# Fitting a Three-Helix Binder to Glycerol Acyltransferase

## The surface being covered

The binder covers a mostly greasy surface: leucines, phenylalanines, a tryptophan, a methionine and a proline, with two lysines among them. It belongs to a glycerol acyltransferase from Bacteroidota, possibly one domain of the full protein. All structures and binding outcomes below come from computation; nothing here was measured in a laboratory.

Target sequence: MGRWISYILMRMGGWRYIGPVPTEKKFVVISVPHTSMWDFVWGKFAFGSKRVQPIIFIKKESFFFPMGLLLKALGARPVDRGKGAIGLVEQVLDHFDKNEKFAVCITPEGTREKVTKWKRGFYYIAQKANVPIYLGIIDYGNKVMTIGERFMPTGDIDRDMQYFREYYKKHKPKPKHPEHFTFDFS

Starting binder, a 65-residue minibinder: SMLEMIIALLMLALTQPPKRAKKILKLAKKFARMLKYGPKSVSKKEREDFEKMMDSDEDDEDEDQ

The predicted pose of the binder on its target:
């Protein structure tokens, strides 16, 4: 029931999900670009329409009243990223270790504002847990969401980050607030 | 904006099991009160009660199908 309603709401908003969904029990999905709270809302409906419900971790500073209550209603969990992402990495790895099935959605930008350097916690998590990273796309230009291309970390993070940069430059997803995003990240 | 948050909550409630949908609708009503009467219409104790309510995960995705 919820899947069908999620689909209808997604389509009423003009959004589509395209592409396959992961078949693995464990994975990381990154969601790029992230410039708006609406990214979480449309993502929730798109994921719900495909019965994929990754846990979303969002920096704890975003949980101010009243936004924090909305985020909790959406199922987001706060994380302290101000201390070098240790809390995020430890918490997510613990979930991967304790559960047969677990997926996490991370916004590597770490904020809805423009940054030129991504938080690298998602990469370390995937590498340490030996799970794929899905290169998720939120594109307001075509109103398309996808969990995206499956990628296994090679261990050479500089090379892999360049791959991610080229991937997003090729697909050119349009953020809701283009002034808050750059494809020239490291 | 507060109005956008209310709309998002109403849409979200439609996708949820009844118990969680009730929580979300209570939240939407409180946001509507803040929109109409200003943020002071929701006390600190009310904010804390809603935080506790939203943190209480006795929803459906627990062990109970």

Three parts of the target form the site: one helix with I5, S6 and L9, a second with W38, V41, K44 and F45, and the stretch from F65 to G75. The binder's helix 1 lies against the first two and also reaches L70 and A73. Its helices 2 and 3 cover F65 to A73, where the binder's E51 and D55 form salt bridges with the target's K72.

Each design below changes the best design so far, and its mutations are kept only if it becomes the new best.

## Around W38, L70 and L69

What happens with E4L and L9M in helix 1 and D55S in helix 3? The design falls far behind in the prediction, and the best design so far stays as it was. Before the change, E4 touches the target's W38, L9 touches L70, and D55 pairs with K72. Afterward the model finds no dependable placement for the binder. Serine has no charge to offer K72, which may contribute, but the three mutations can't be separated.

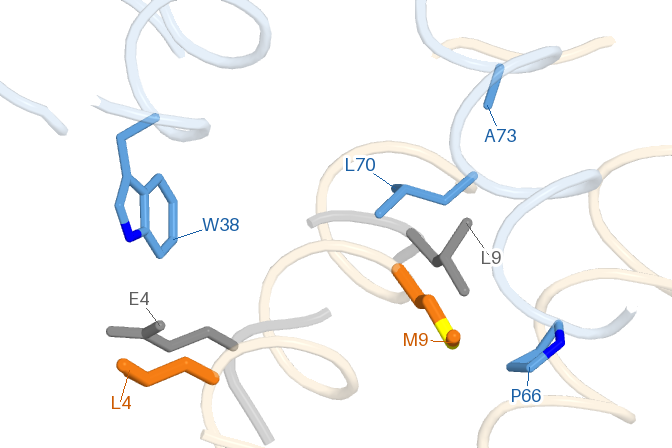
Close-up of L9M and E4L near the target's W38, P66, L70 and A73, with old side chains gray, new ones orange and target residues blue. Here and below, any dashes link polar atoms that lie close in one sampled model; only those that persist from model to model count as bonds in the text.

What do Y37N in helix 2 and F50Y in helix 3 do together? They are predicted to impair binding severely, so neither is kept. F50 rests on the target's L69, while Y37 has no lasting contact. The new binder has no trustworthy docked position, and the old contacts don't show which mutation matters.

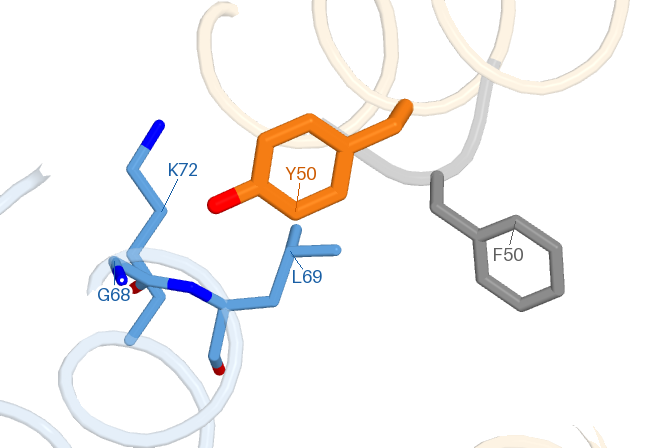
Close-up of F50Y, laid onto the earlier design's pose, with the target's G68, L69 and K72.

## Helix 1 beside L9, W38 and F45

How does the binder respond to M11W and L14M in helix 1, plus Q16N in the loop that follows? It comes out far behind in the prediction, and the mutations are dropped. M11 sits among the target's L9, W38 and F45; L14 and Q16 make only marginal contact, with I5 and K44. The modelled complex loses its definition. Tryptophan is much bulkier than methionine, so crowding at position 11 is a plausible cause, though not an isolated one.

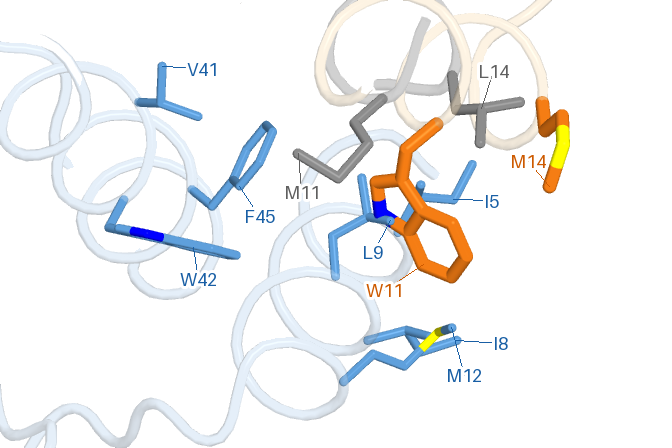
Close-up of M11W and L14M, laid onto the earlier design's pose, near the target's I5, L9, W42 and F45.

What if three side chains change size at once: T15Y in helix 1, L27W in helix 2 and F50A in helix 3? Predicted binding is much worse, and the best design so far is unchanged. T15 lies against the target's I5, S6 and F45, while L27 and F50 both cover L69. None of these contacts can be relied on afterward. Two larger side chains and one much smaller one probably upset the fit, but the design doesn't say which does the harm.

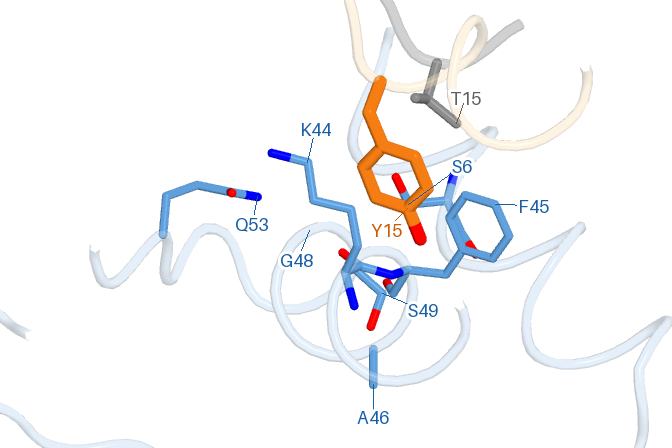
Close-up of T15Y, laid onto the earlier design's pose, near the target's S6, K44 and F45.

## Near K44, A73 and K72

Can the binder take L12I in helix 1, I24M in helix 2 and E51K in helix 3? This design is predicted to bind far less well, and all three mutations are discarded. L12 touches the target's K44, A73 and L74, I24 grazes A73, and E51 combines a contact to L69 with a salt bridge to K72. No reliable arrangement survives. E51K sets a positive charge near the positive K72, so repulsion is a likely contributor.

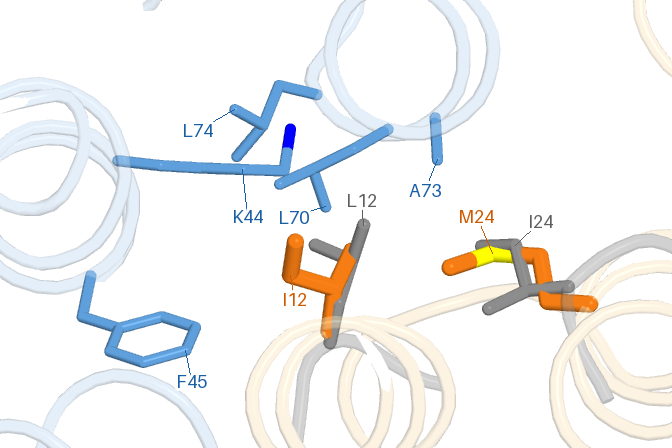
Close-up of L12I and I24M near the target's K44, F45, L70, A73 and L74.

## Position 11 and its partners in helix 2

What is the effect of M11L in helix 1 with L35E in helix 2? The pair drops far behind in the prediction, and M11 and L35 remain. M11 contacts the target's L9, W38 and F45; L35 has no steady contact at all. The computed complex becomes uncertain, and the contacts offer no clear reason for so large a loss.

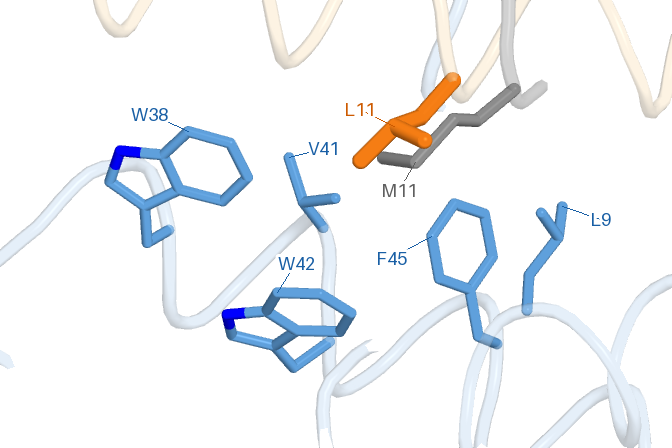
Close-up of M11L, from the design that also carries L35E, near the target's L9, W38, V41, W42 and F45.

And M11L with a different partner, K30M in helix 2? This design comes out ahead in the prediction and becomes the best design so far, so L11 and M30 are carried forward. L11 keeps the target's L9 and F45 but gives up W38. M30 now meets F65, which K30 did not, and the binder's M54 adds a contact to L69. Replacing a charged side chain with a greasy one probably suits F65. Since M11L is common to both pairs, the partner makes the difference between them.

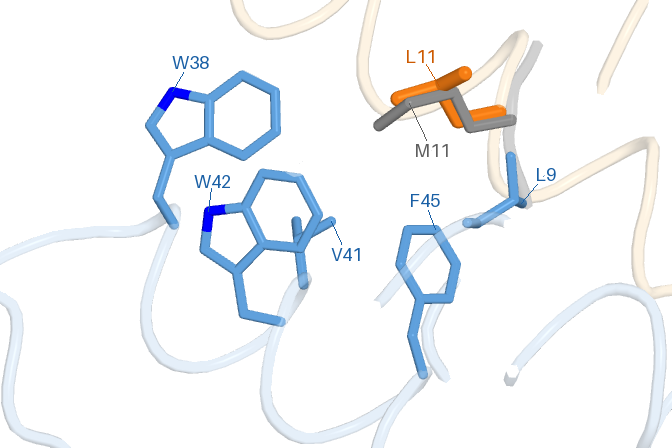
Close-up of M11L, from the design that also carries K30M, near the target's L9, W38, V41, W42 and F45.

## The F65, P66 and L69 cluster

What do F31M and Y37E in helix 2 and R47K in helix 3 change? Predicted binding stays about level, so the best design so far is kept without them. M31 holds the target's P66 but loses L69, while K47 stays on F65 as R47 did. Y37 and its replacement both lack a steady contact. R47K preserves the positive charge, which may help explain why so little shifts.

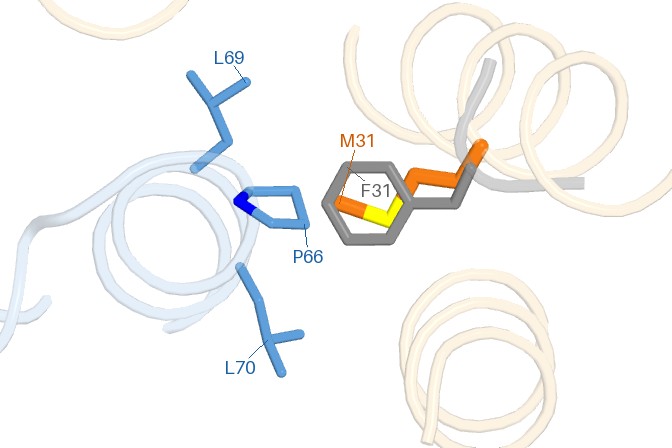
Close-up of F31M near the target's P66, L69 and L70.

How does the design fare with E4P and L9M in helix 1 and R47M in helix 3? Far worse in the prediction, and nothing is carried forward. Yet the three new side chains keep their predecessors' contacts: P4 with the target's W38, M9 with L70 and M47 with F65. The losses fall elsewhere, at L11 with F45 and F31 with L69. Proline fits poorly within a helix, so E4P may disturb helix 1, but this remains a guess among three mutations.

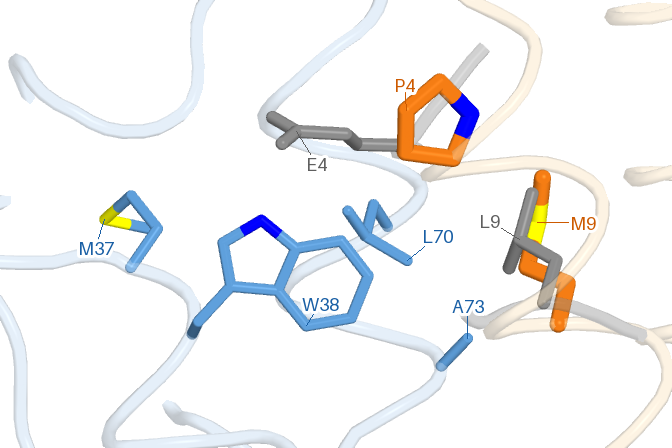
Close-up of L9M and E4P near the target's M37, W38, L70 and A73.

What follows from L3K in helix 1 and F50Y in helix 3? The predicted result is essentially even, and the best design so far stands. Position 3 has no steady contact before or after. Y50 still covers the target's L69, and M30 now reaches it too, while F31 lets go of it and E51 loses its salt bridge with K72. Tyrosine remains aromatic, which probably helps it stay on L69.

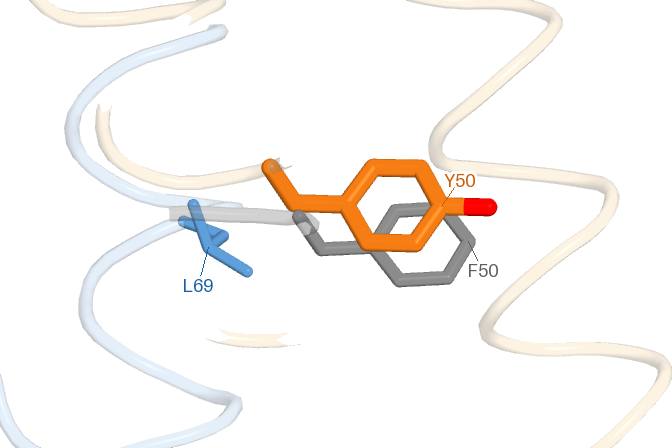
Close-up of F50Y beside the target's L69.

## The K72 and A73 backbone, and F65

What becomes of the binder with L11Q in helix 1, R20F in helix 2 and R47Y in helix 3? It is predicted to bind far more weakly, and all three mutations are dropped. L11 covers the target's L9 and F45, the side chain of R20 hydrogen-bonds to the backbone of K72 and A73, and R47 rests on F65. The model no longer supports a definite interface. Phenylalanine's side chain cannot form R20's hydrogen bonds, one likely cost among several.

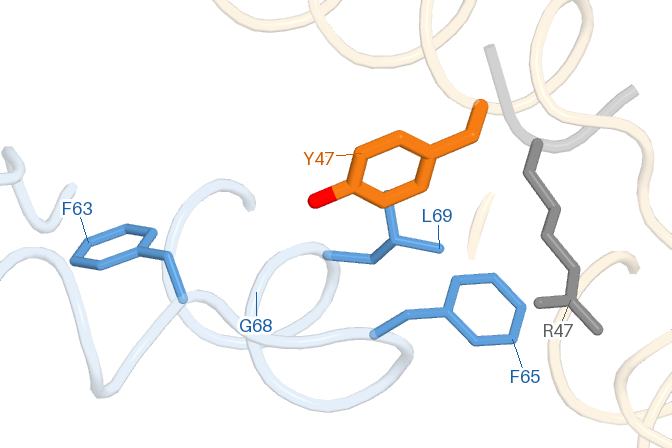
Close-up of R47Y near the target's F63, F65, G68 and L69.

What if R20N and M30E in helix 2 are joined by R47L in helix 3? The design lands far behind in the prediction, and the best design so far is untouched. It loses any assured placement, including R20's link to the target's K72 and A73 backbone and the contacts of M30 and R47 with F65. Glutamate puts a charge where M30 met greasy F65, a plausible part of the problem.

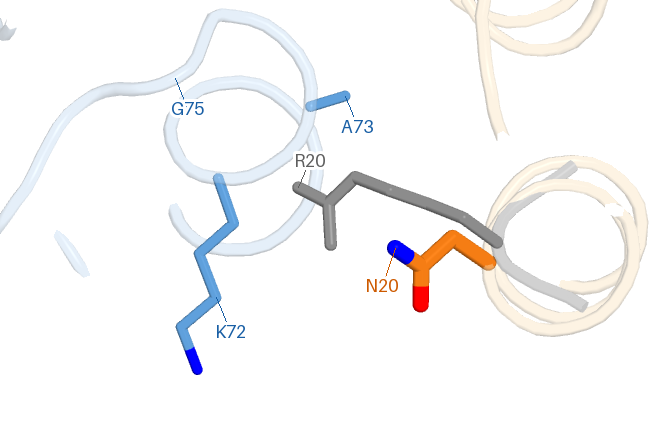
Close-up of R20N near the target's K72, A73 and G75.

## From L70 and W38 to I5 and F45

What do M5Q in helix 1, L35E in helix 2 and F50Y in helix 3 do as a set? They are predicted to improve binding, and all three are carried forward in the new best design so far. Q5 keeps the target's L70 but loses M67, Y50 stays on L69, and E35 has no steady contact. Elsewhere, E4 gains a hydrogen bond to W38, M30 reaches L69 and V42 meets F65, though F31 leaves L69. The extra contacts may account for the gain, but no single mutation can claim it.

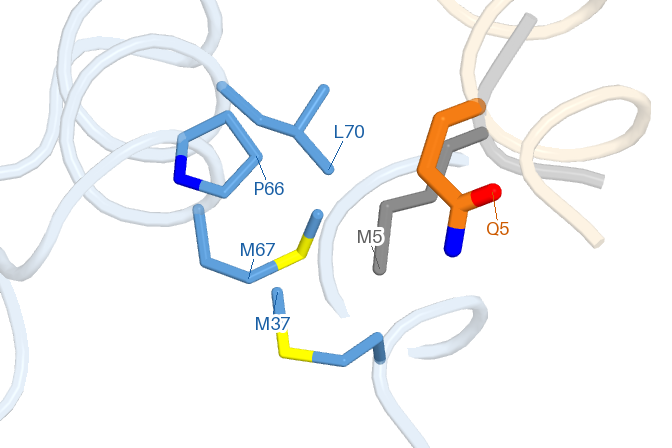
Close-up of M5Q near the target's M37, P66, M67 and L70.

How does the binder take T15I in helix 1 and L27V in helix 2? Hardly any difference appears in the prediction, and T15 and L27 stay. I15 keeps the target's I5, S6 and F45 and adds K44; V27 remains on L69. Against that, E4 loses its hydrogen bond to W38 and L11 its contact with L9. Both new side chains are greasy and moderate in size, which likely lets them fit.

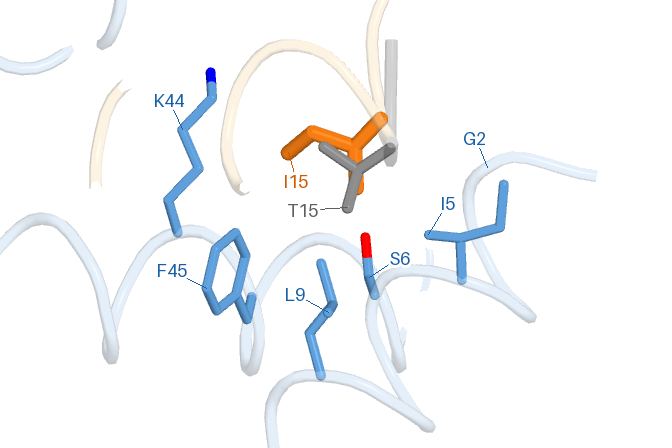
Close-up of T15I near the target's G2, I5, S6, L9, K44 and F45.

What do three lysines do to helix 1, through Q5K, A8K and L14K? The design is predicted to bind much less well, and none is kept. K5 still touches the target's L70, K8 still touches W38, and K14 settles on I5. But E4 loses W38 altogether, and L11 loses F45. Three added positive charges against a largely greasy surface are probably costly.

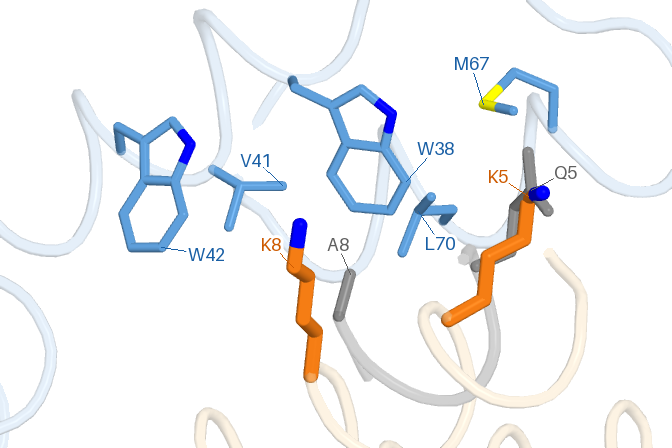
Close-up of Q5K and A8K near the target's W38, V41, W42, M67 and L70.

## The ends of helices 2 and 3 at F65 and L69

What is the result of M30F in helix 2 with M54F in helix 3? It trails far behind in the prediction, and both methionines stay. F30 keeps the target's F65 and L69, and F54 keeps K72 and A73 but not L69. The binder also loses E4's hydrogen bond to W38, M34's contact with P66 and V42's with F65. Phenylalanine is more rigid than methionine and may adapt less well here, though the two mutations are not separated.

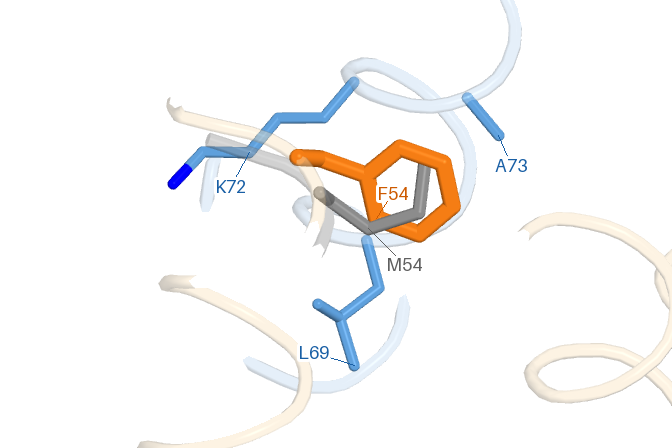
Close-up of M54F near the target's L69, K72 and A73.

## The best design and what this target wants

The overall best is the design that adds M5Q, L35E and F50Y to the earlier M11L and K30M. It is predicted to bind far better than the starting design.

Final binder: SMLEQIIALLLLALTQPPKRAKKILKLAKMFARMEKYGPKSVSKKEREDYEKMMDSDEDDEDEDQ

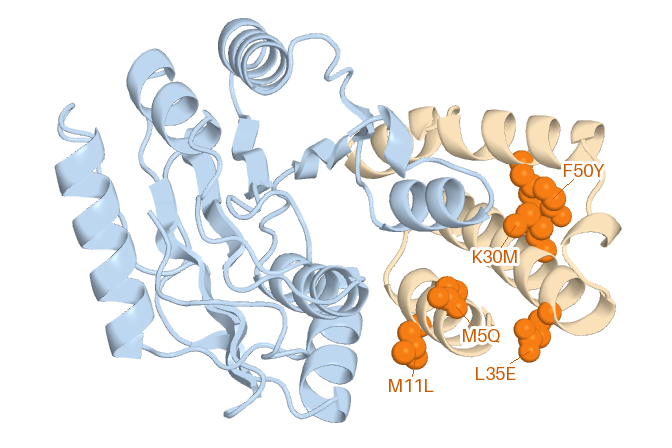
The whole final complex, with the target pale blue, the binder pale orange and the side chains that differ from the start as orange spheres.

For the target's L9 and F45, the predictions favor a medium-sized greasy side chain at binder position 11. Leucine serves in the best design, while tryptophan and glutamine appear only in designs that fall far behind. Position 15, near I5, S6 and F45, accepts threonine or isoleucine; tyrosine appears only in a losing set.

At F65 and L69, methionine suits position 30, leucine or valine position 27, and phenylalanine or tyrosine position 50. Position 47 holds up with arginine or lysine, while every design with an uncharged side chain there does much worse, always alongside other mutations.

Near K72 and A73, the predictions favor keeping R20 for its hydrogen bonds and acidic side chains at 51 and 55. The salt bridges deserve some caution: one design loses E51's and still comes out level.

Beside W38 and L70, the predictions favor E4, a small A8 and L9, with glutamine workable at position 5. What to avoid is extra lysines along helix 1, proline at position 4 and bulky replacements where the fit is already close. These warnings come from combined mutations, so each is a sound first guess rather than a settled rule.